# A nanobody against an AlpA family phage regulatory protein

The surface covered by the nanobody combined a loop near the target's N-terminus, strands bearing aromatic and aliphatic side chains, and the acidic edge of a helix. The target was an AlpA family phage regulatory protein from an unclassified Luteibacter, possibly a single domain of it. All structures and binding effects described here were computed, and none was measured.

Target sequence: MAAANDDSMWNADAVAAFLGGVSRRHFLERIACKPGFPTPYQLSRKVKLWYPSEVKDWVKRNRINQAA

Starting nanobody: QVQLQESGGGLVQAGGSLRLSCAASGRISSNAIMGWFRKAPGKEREFVAAIVWSGGSTYYADSVKGRFAFSRDNAKNTVYLQMNSLKPEDTAVYYCVAIFRTRRPGGDREQYHYWGQGTQVTVSS

This is the structural model for those sequences.
């Protein structure tokens, strides 16, 4: 369902799991820095949250889960 | 723009309870996140709790989980932080914050933070 509002937000572990089970470290170091990846809400040095809809939209635009 | 006014702080004995309120004047968009942060002397400002405005999902710092409850009243444009089982280490100035995001050319979104003036919570032993 493509809702304008998310009911909850994802931490780095949840985003990594969504992206195909990559590690949290791999997500933060290799994927989060890619062009156009959604900027997290950084509530503190240790608390970063992403909207799931933004992550899903990025995946669609970038076809990150497509096999070569 | 939004203005935030905190209330409900004060002096309470350890084990006691307080309820903080934060009234927002102005529009709160469906993508807004409302939060509580606190600043104690000699410590950096730290995250306490957040609520996603649209769905009402809440997030807590580990130090307050199970003791604090964050809620909202959309009709009053107000959020509440119920603080139970208070400890001396909860002593701090508590700040309400509203975080809004919009889409802008040159980036996916711009983030805007609006902070209240703060309300003092003091927990005596």
């Amino acid at each position: 369902m493509a809702a304008a509002n998310d009911d909850s937000m994802w931490n780095a572990d949840a985003v990594a799991a969504f992206l195909g089970g990559v590690s949290r470290r791999h997500f933060l170091e290799r994927i989060a820095c890619k062009p156009g990846f959604p900027t997290p809400y950084q509530l503190s040095r240790k608390v970063k949250l992403w909207y799931p809809s933004e992550v899903k939209d990025w995946v669609k635009r970038n076809r990150i889960n497509q096999a070569a | 723009q939004v203005q935030l006014q905190e209330s409900g702080g004060g002096l309470v004995q350890a084990g006691g309870s307080l309820r903080l309120s934060c009234a927002a004047s102005g529009r709160i968009s469906s993508n807004a996140i409302m939060g509580w942060f606190r600043k104690a002397p000699g410590k950096e400002r730290e995250f306490v709790a957040a609520i996603v405005w649209s769905g009402g999902s809440t997030y807590y710092a580990d130090s307050v989980k199970g003791r604090f409850a964050f809620s909202r009243d959309n009709a009053k444009n107000t959020v509440y932080l119920q603080m139970n089982s208070l400890k001396p280490e909860d002593t701090a100035v508590y700040y309400c914050v509203a975080i809004f995001r919009t889409r802008r050319p040159g980036g996916d979104r711009e983030q805007y933070h609006y902070w209240g003036q703060g309300t003092q919570v003091t927990v005596s032993s």

Residues are numbered sequentially along each chain, without an antibody numbering scheme. Each candidate carried mutations in the nanobody and was compared with the reference, the best design up to that point.

## CDR1 and the loops around it

The first candidate, p.Asn31Ile with p.Gly55Arg, was predicted to leave binding about unchanged. In the reference, binder Asn31 made a backbone hydrogen bond to target Tyr51, and Gly55 grazed target Asp6 and Asp7. The candidate could not be placed reliably, so its contacts offered no explanation, and it was set aside.

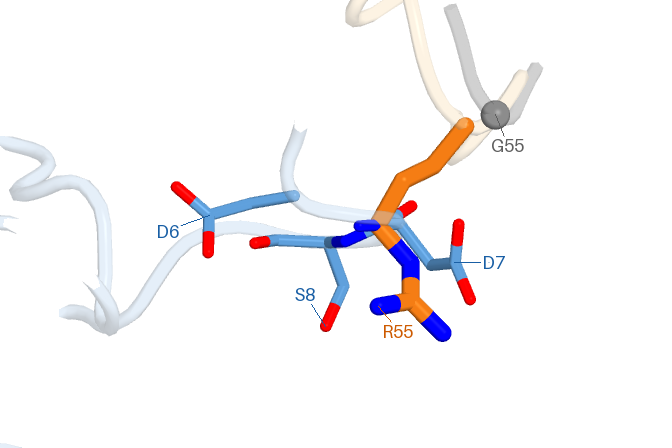
Position 55 in p.Gly55Arg, overlaid on the earlier pose near target Asp6, Asp7 and Ser8, with the old side chain gray, the new one orange and the target blue. Only one of the repeated predictions is pictured each time, with dashes for its possible hydrogen bonds; some don't hold up in repeat predictions, and the text doesn't count them.

Combining p.Ser30Leu and p.Phe100Asp also made little predicted difference. Leucine lacks the hydroxyl of Ser30, and the hydrogen bond to target Asn5 gave way to glancing contact with Ala4 and Tyr51. Position 100 lost its faint touch on target Tyr41, and the pose shifted. Neither old contact seemed essential, but the reference stayed.

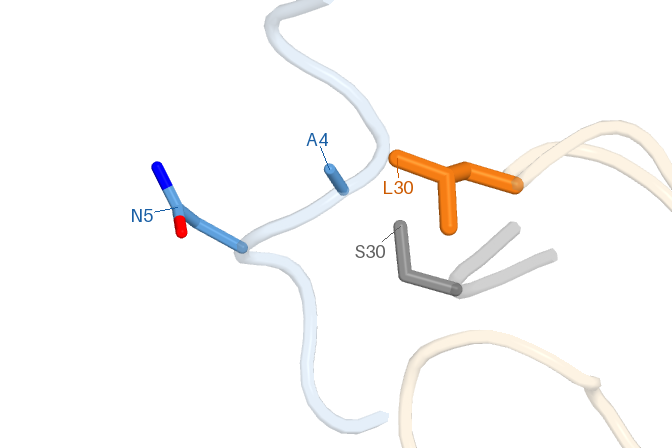
The p.Ser30Leu site beside target Ala4 and Asn5.

Together, p.Ile33Met, p.Gly55Gln and p.Arg101Ile were predicted to impair binding. Binder Ile33 had rested on target Met9 and Tyr41, while Arg101 lay against Tyr41 and formed a salt bridge with target Glu54. Isoleucine cannot supply that charge, although no dependable pose emerged to locate the fault.

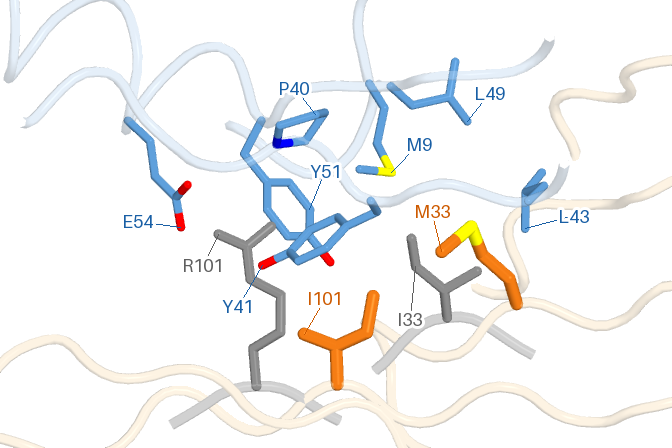
The p.Arg101Ile and p.Ile33Met sites with target Met9, Tyr41 and Glu54.

With p.Ser54Ala and p.Arg109Phe, expected binding stayed level and the reference was retained. Alanine gave up the hydrogen bond from binder Ser54 to the backbone of target Asp6, which suggested that this bond mattered little. Neither residue at position 109 held a lasting contact.

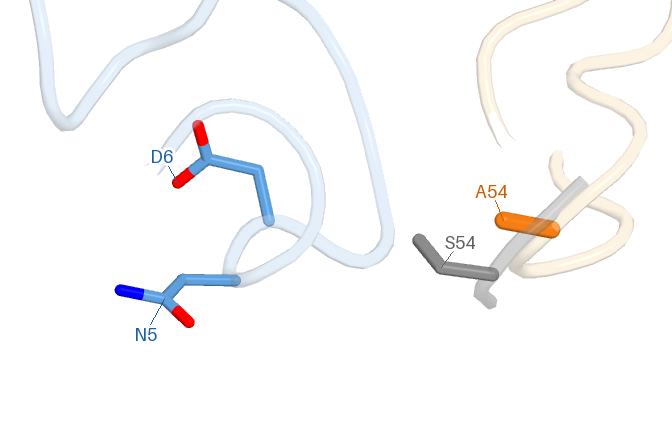
The p.Ser54Ala site near target Asn5 and Asp6.

The candidate carrying p.Ala50Ser and p.Arg101Glu was expected to be a weaker binder. Binder Ala50 had only brushed target Leu43, whereas the charge reversal at position 101 replaced the partner of target Glu54 with another acid. Repulsion was plausible, but the pose was too uncertain to show it.

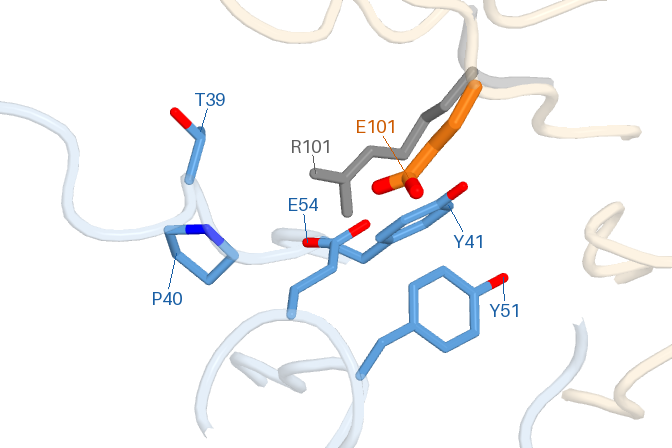
The p.Arg101Glu site, overlaid on the earlier pose near target Tyr41 and Glu54.

## The surface around target Met9 and Tyr51

The set p.Ala32Ser, p.Ile33Leu, p.Val52Pro and p.Tyr59Phe had no clear effect on predicted binding and was not kept. In a shifted pose, binder Leu33 and Pro52 still covered target Met9, Leu33 also reached Leu43, and Ser32 remained peripheral. Phe59 packed on target Met9 and Leu49 without tyrosine's hydrogen bond, while binder Ser57 left target Ser8. Preserved hydrophobic cover may explain the tolerance.

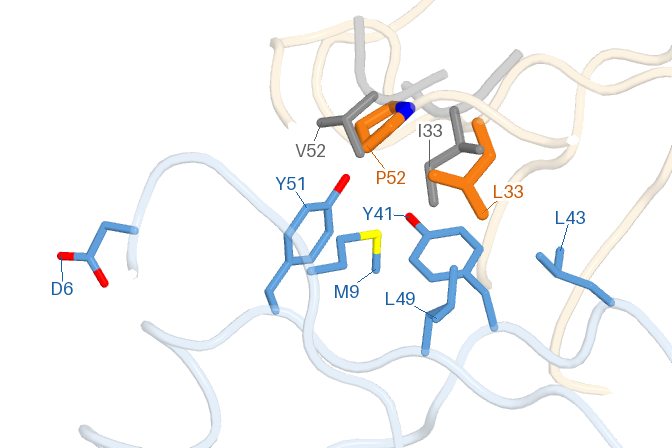
The p.Ile33Leu and p.Val52Pro sites among target Met9, Tyr41 and Leu43.

Next came p.Val52Ser, p.Phe100Glu and p.Tyr112His, which were predicted to improve binding and were all carried forward. Binder Val52 had packed on target Met9, but the smaller, polar serine lay against Tyr51. Glu100 and His112 made no stable contact.

The pose moved, bringing binder Phe37 onto target Ser44 and Ser57 onto target Asp7. Binder Tyr59 switched its hydrogen bond from the target Met9 backbone to Asn11, while Asn31 lost its bond to target Tyr51 and Ile99 left target Tyr41. The gain may have come from this overall reseating.

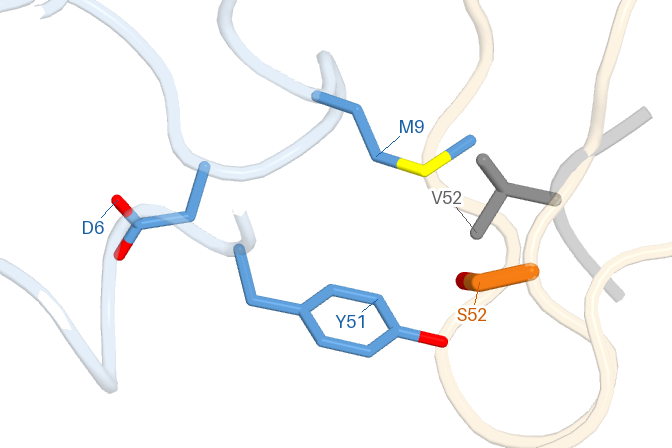
The p.Val52Ser site with target Asp6, Met9 and Tyr51.

A candidate with p.Asn31Asp, p.Ile33Tyr, p.Thr58Leu and p.His113Gly was expected to be a much weaker binder. The reference used the backbone of Asn31 to bond with target Tyr41, and that of Thr58 to pair with target Asp7 and Met9. Binder His113 lightly touched target Gln42 and Leu43. A bulky tyrosine might have crowded the space Ile33 filled against target Met9 and Tyr41, but no credible pose was available to check.

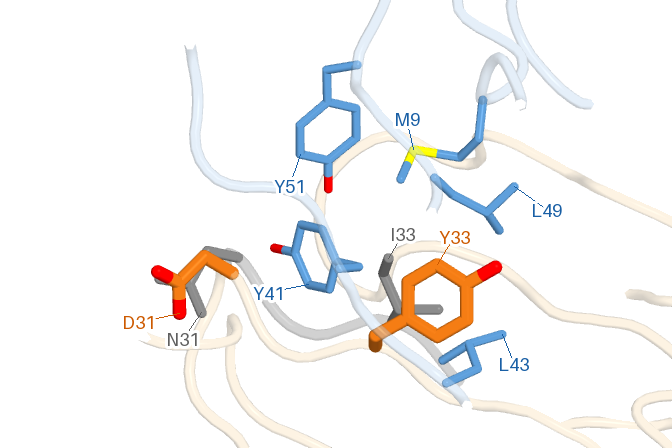
The p.Ile33Tyr and p.Asn31Asp sites near target Met9, Tyr41 and Tyr51.

Predicted binding was also severely impaired by p.Ser52Ile, p.Ser57Asn and p.Ile99Leu. Binder Ser52 had sat against target Tyr51, Ser57 had bonded to the target Asp6 backbone, and Ile99 had packed on target Leu43. Enlarging both serines may have disturbed a close fit, though the candidate's placement remained unresolved.

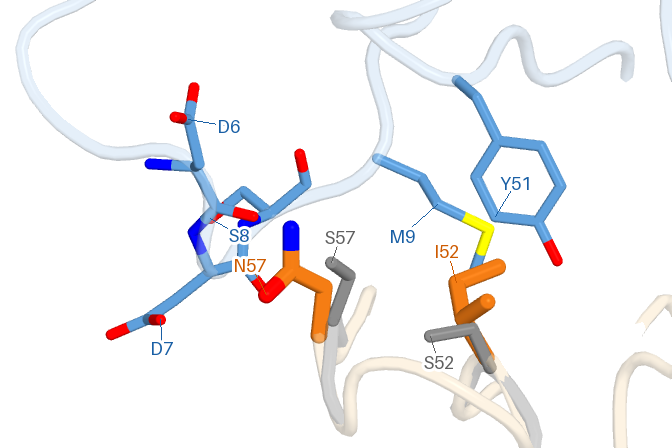
The p.Ser57Asn and p.Ser52Ile sites, overlaid on the earlier pose by target Asp6, Ser8 and Tyr51.

The mutations p.Ser52Gln, p.Ser57Tyr, p.Ile99Tyr and p.Arg101Lys were predicted to impair binding. Binder Gln52 stayed on target Tyr51, and Tyr57 kept the bond to target Asp6 while extending to Pro52. Binder Tyr99 added target Tyr41 and a bond to the Leu43 backbone, and Lys101 bonded to target Thr39 and Pro40. These richer contacts did not account for the decline.

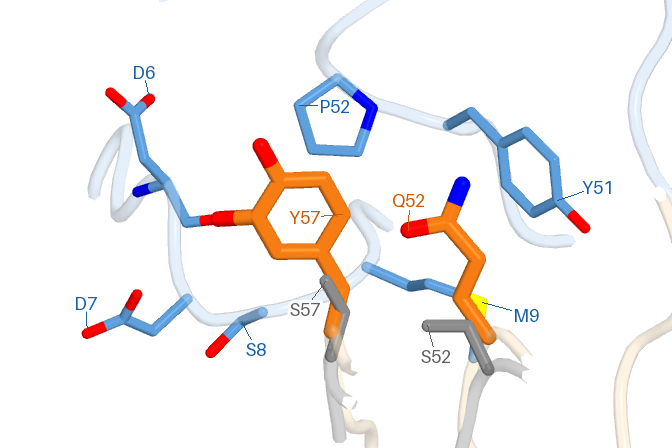
The p.Ser57Tyr and p.Ser52Gln sites with target Asp6, Asp7, Tyr51 and Pro52.

Pairing p.Asn31Trp with p.Ser57Val gave a candidate expected to bind more weakly. Binder Trp31 preserved the backbone bond to target Tyr41 but gained nothing from its ring. Val57, lacking a hydroxyl, packed on target Asp6 and Ser8 without bonding to Asp6. That loss may have contributed, despite a new salt bridge from binder Arg103 to target Glu54.

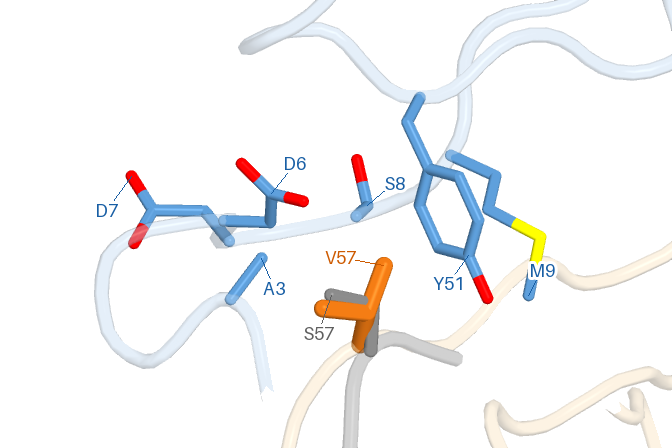
The p.Ser57Val site beside target Asp6, Asp7 and Ser8.

The combination of p.Asn31Arg, p.Ile33Val and p.Ala50Met was likewise predicted to impair binding. Binder Arg31 formed salt bridges with target Asp6 and Glu54, Val33 added target Tyr51, and Met50 packed on target Met9, Leu43 and Leu49, which alanine had only skimmed. Binder Phe37 left target Ser44, but the contacts otherwise gave little reason for the result.

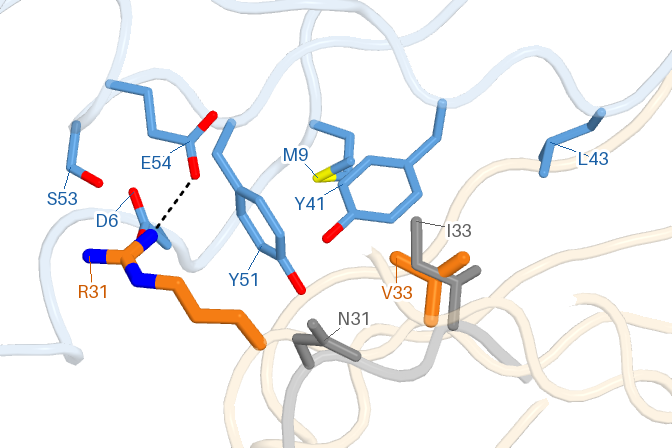
The p.Asn31Arg and p.Ile33Val sites with target Asp6, Met9, Tyr41 and Glu54.

## CDR3 and the strand at target Gln42

A candidate bearing p.Ile99Val, p.Thr102Val, p.Arg109Tyr and p.Gln111Asn was expected to be a stronger binder and became the reference. Binder Gln111 had packed on target Tyr41 and Gln42 and bonded to the Gln42 backbone. The shorter asparagine bonded to the backbones of both Pro40 and Gln42. Binder Tyr109 and Arg101 gained packing on target Thr39, while Val99 loosened its hold on target Leu43 and Val102 made no steady contact. A better fit along the strand's edge was a reasonable inference, though no mutation was isolated.

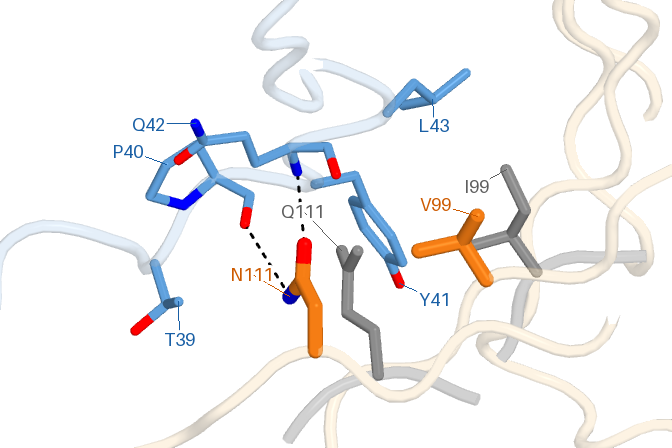
The p.Gln111Asn and p.Ile99Val sites along target Pro40, Tyr41, Gln42 and Leu43.

Introducing p.Ser52Asp, p.Ser57Asp, p.Tyr59Gln and p.His113Phe was predicted to impair binding greatly, and no trustworthy pose resulted. The aspartates brought negative charge toward an already acidic target loop. Glutamine removed the ring that had covered target Met9, Asn11 and Leu49, and phenylalanine cannot reproduce the side-chain bonding of His113, which had bonded to the target Gln42 backbone. Any of these could have contributed.

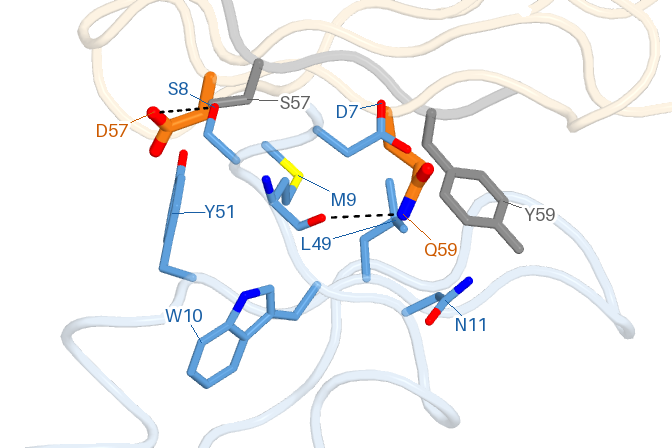
The p.Tyr59Gln and p.Ser57Asp sites near target Asp7, Met9, Asn11 and Leu49.

The candidate with p.Ile33Val, p.Asn111Ser and p.His113Phe was also expected to be a far weaker binder. Binder Val33 retained target Met9 and Tyr41, but Ser111 bonded only to target Gln42, losing Pro40. Phe113 traded the bond to Gln42 for packing on target Leu43, and binder Phe37 left target Ser44. The result suggested that greasy contact was a poor substitute for hydrogen bonds to this exposed backbone.

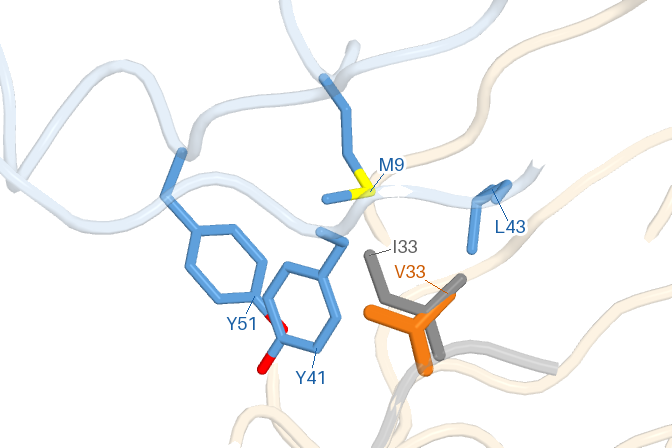
The p.Ile33Val site with target Met9, Tyr41 and Leu43.

## CDR2 and the acidic patch

Predicted binding was essentially unaltered by p.Gly56Trp, p.Ser57Tyr, p.Thr58Leu and p.Arg101Met, so the reference remained. Binder Trp56 hardly reached the target, Tyr57 spread over target Asp7, Ser8, Met9, Tyr51 and Pro52, and Leu58 maintained backbone pairing. Met101 kept the packing on target Thr39 and Tyr41 but lost arginine's hydrogen bonds and salt bridge. New contacts between CDR1 and target Tyr51, with the added packing, may have compensated.

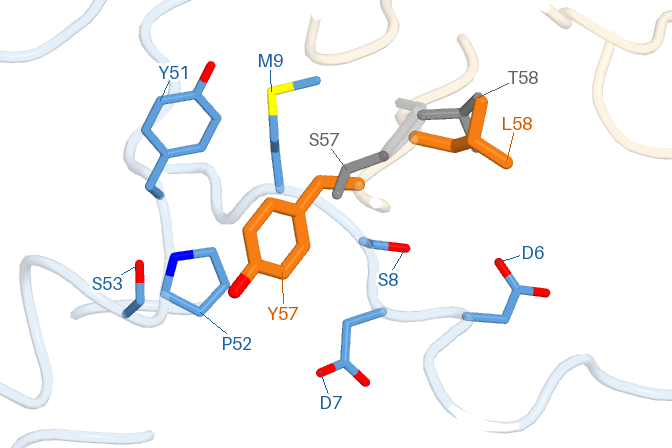
The p.Ser57Tyr and p.Thr58Leu sites along target Asp7, Ser8, Met9 and Tyr51.

The pair p.Ser29Leu and p.Gly55Arg was predicted to improve binding, and both entered the reference. Position 29 had no steady contact before or after. Binder Arg55, where glycine had offered none, bridged target Asp6 and Glu54, packed on Tyr51 and bonded to Ser53. Binder Ser52 also gained a hydrogen bond to target Tyr51. A long, positive side chain suited this acidic patch and was the likelier cause. It had brought no gain alongside p.Asn31Ile in the starting design, so its value probably depended on context.

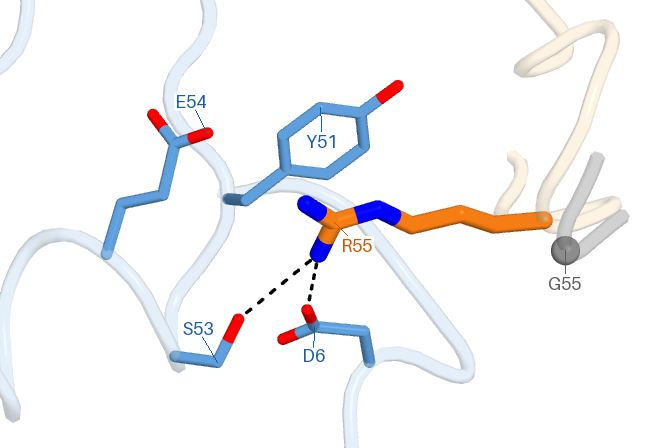
The p.Gly55Arg site among target Asp6, Tyr51, Ser53 and Glu54.

With p.Asn31Ser and p.Ser57Phe, the nanobody was expected to be a weaker binder. Binder Ser31 kept the backbone bond to target Tyr41. Phe57 lay along target Asp6 to Met9 but lost serine's bond to Asp6. Both Arg55 salt bridges and the bond from Ser52 to target Tyr51 also vanished, suggesting that the ring disturbed its neighbours.

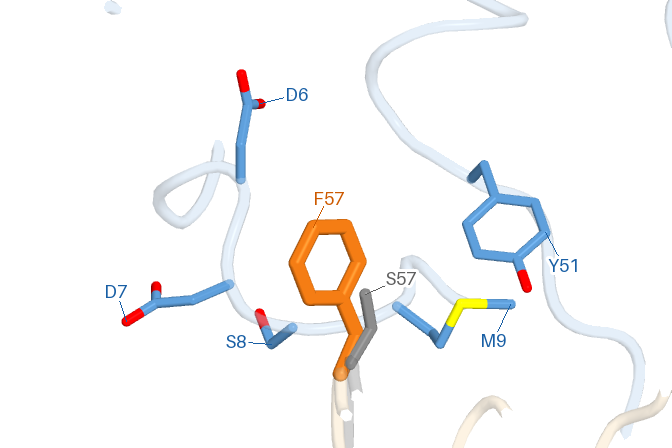
The p.Ser57Phe site with target Asp6, Asp7, Ser8 and Met9.

The mutations p.Arg55Tyr and p.Asn111Trp were predicted to impair binding sharply. Binder Tyr55 packed on target Ala3, Ala4 and Tyr51 without arginine's salt bridges or hydrogen bond. Trp111 covered target Thr39 to Gln42 but lost asparagine's backbone bonds. Binder His113 gained a bond to target Leu43, while Arg101 lost one to target Tyr41. At both mutated sites, packing had replaced polar pairing, apparently a poor exchange.

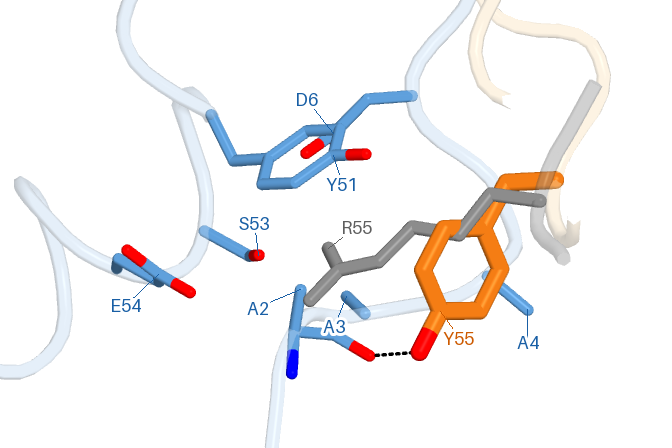
The p.Arg55Tyr site near target Ala3, Ala4, Asp6, Tyr51 and Glu54.

## The whole interface

The best design combined p.Ser29Leu, p.Val52Ser, p.Gly55Arg, p.Ile99Val, p.Phe100Glu, p.Thr102Val, p.Arg109Tyr, p.Gln111Asn and p.Tyr112His. It was expected to be a far stronger binder than the starting nanobody, and its interface was modelled with confidence.

Final nanobody: QVQLQESGGGLVQAGGSLRLSCAASGRILSNAIMGWFRKAPGKEREFVAAISWSRGSTYYADSVKGRFAFSRDNAKNTVYLQMNSLKPEDTAVYYCVAVERVRRPGGDYENHHYWGQGTQVTVSS

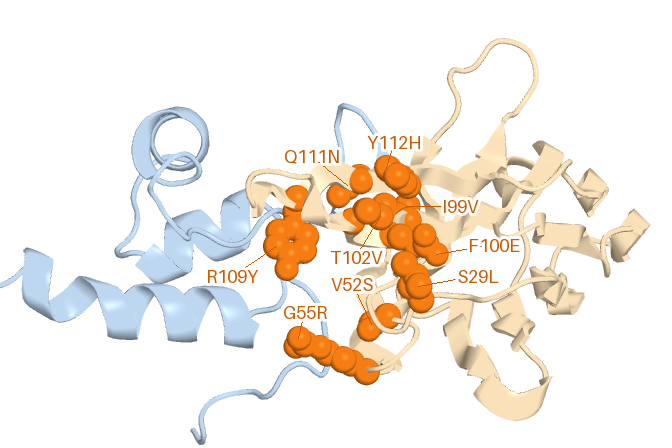
The final complex, with the target pale blue, the binder pale orange and side chains differing from the start as orange spheres.

The predictions favored hydrophobic cover in the centre. Binder Ile33 lay on target Met9 and Tyr41, Phe37 and Phe47 on target Leu43, and Tyr59 on target Met9 and Leu49. Around this, they favored arginines at binder positions 55 and 101, facing target Asp6 and Glu54, although Met101 was tolerated in one combination.

Compact polar side chains suited the remaining sites: binder Ser52 against target Tyr51, Ser57 beside the target Asp6 loop, and Asn111 and His113 along the target backbone at Pro40 and Gln42. Binder Tyr109 added packing on target Thr39, while positions 31 and 58 bonded through their backbones.

Because mutations always came in groups, these preferences remained inferences. The predictions argued against placing acids near the acidic patch, enlarging Ser52, or trading salt bridges and backbone hydrogen bonds for aromatic bulk. Extra contact alone was no reliable sign of stronger predicted binding.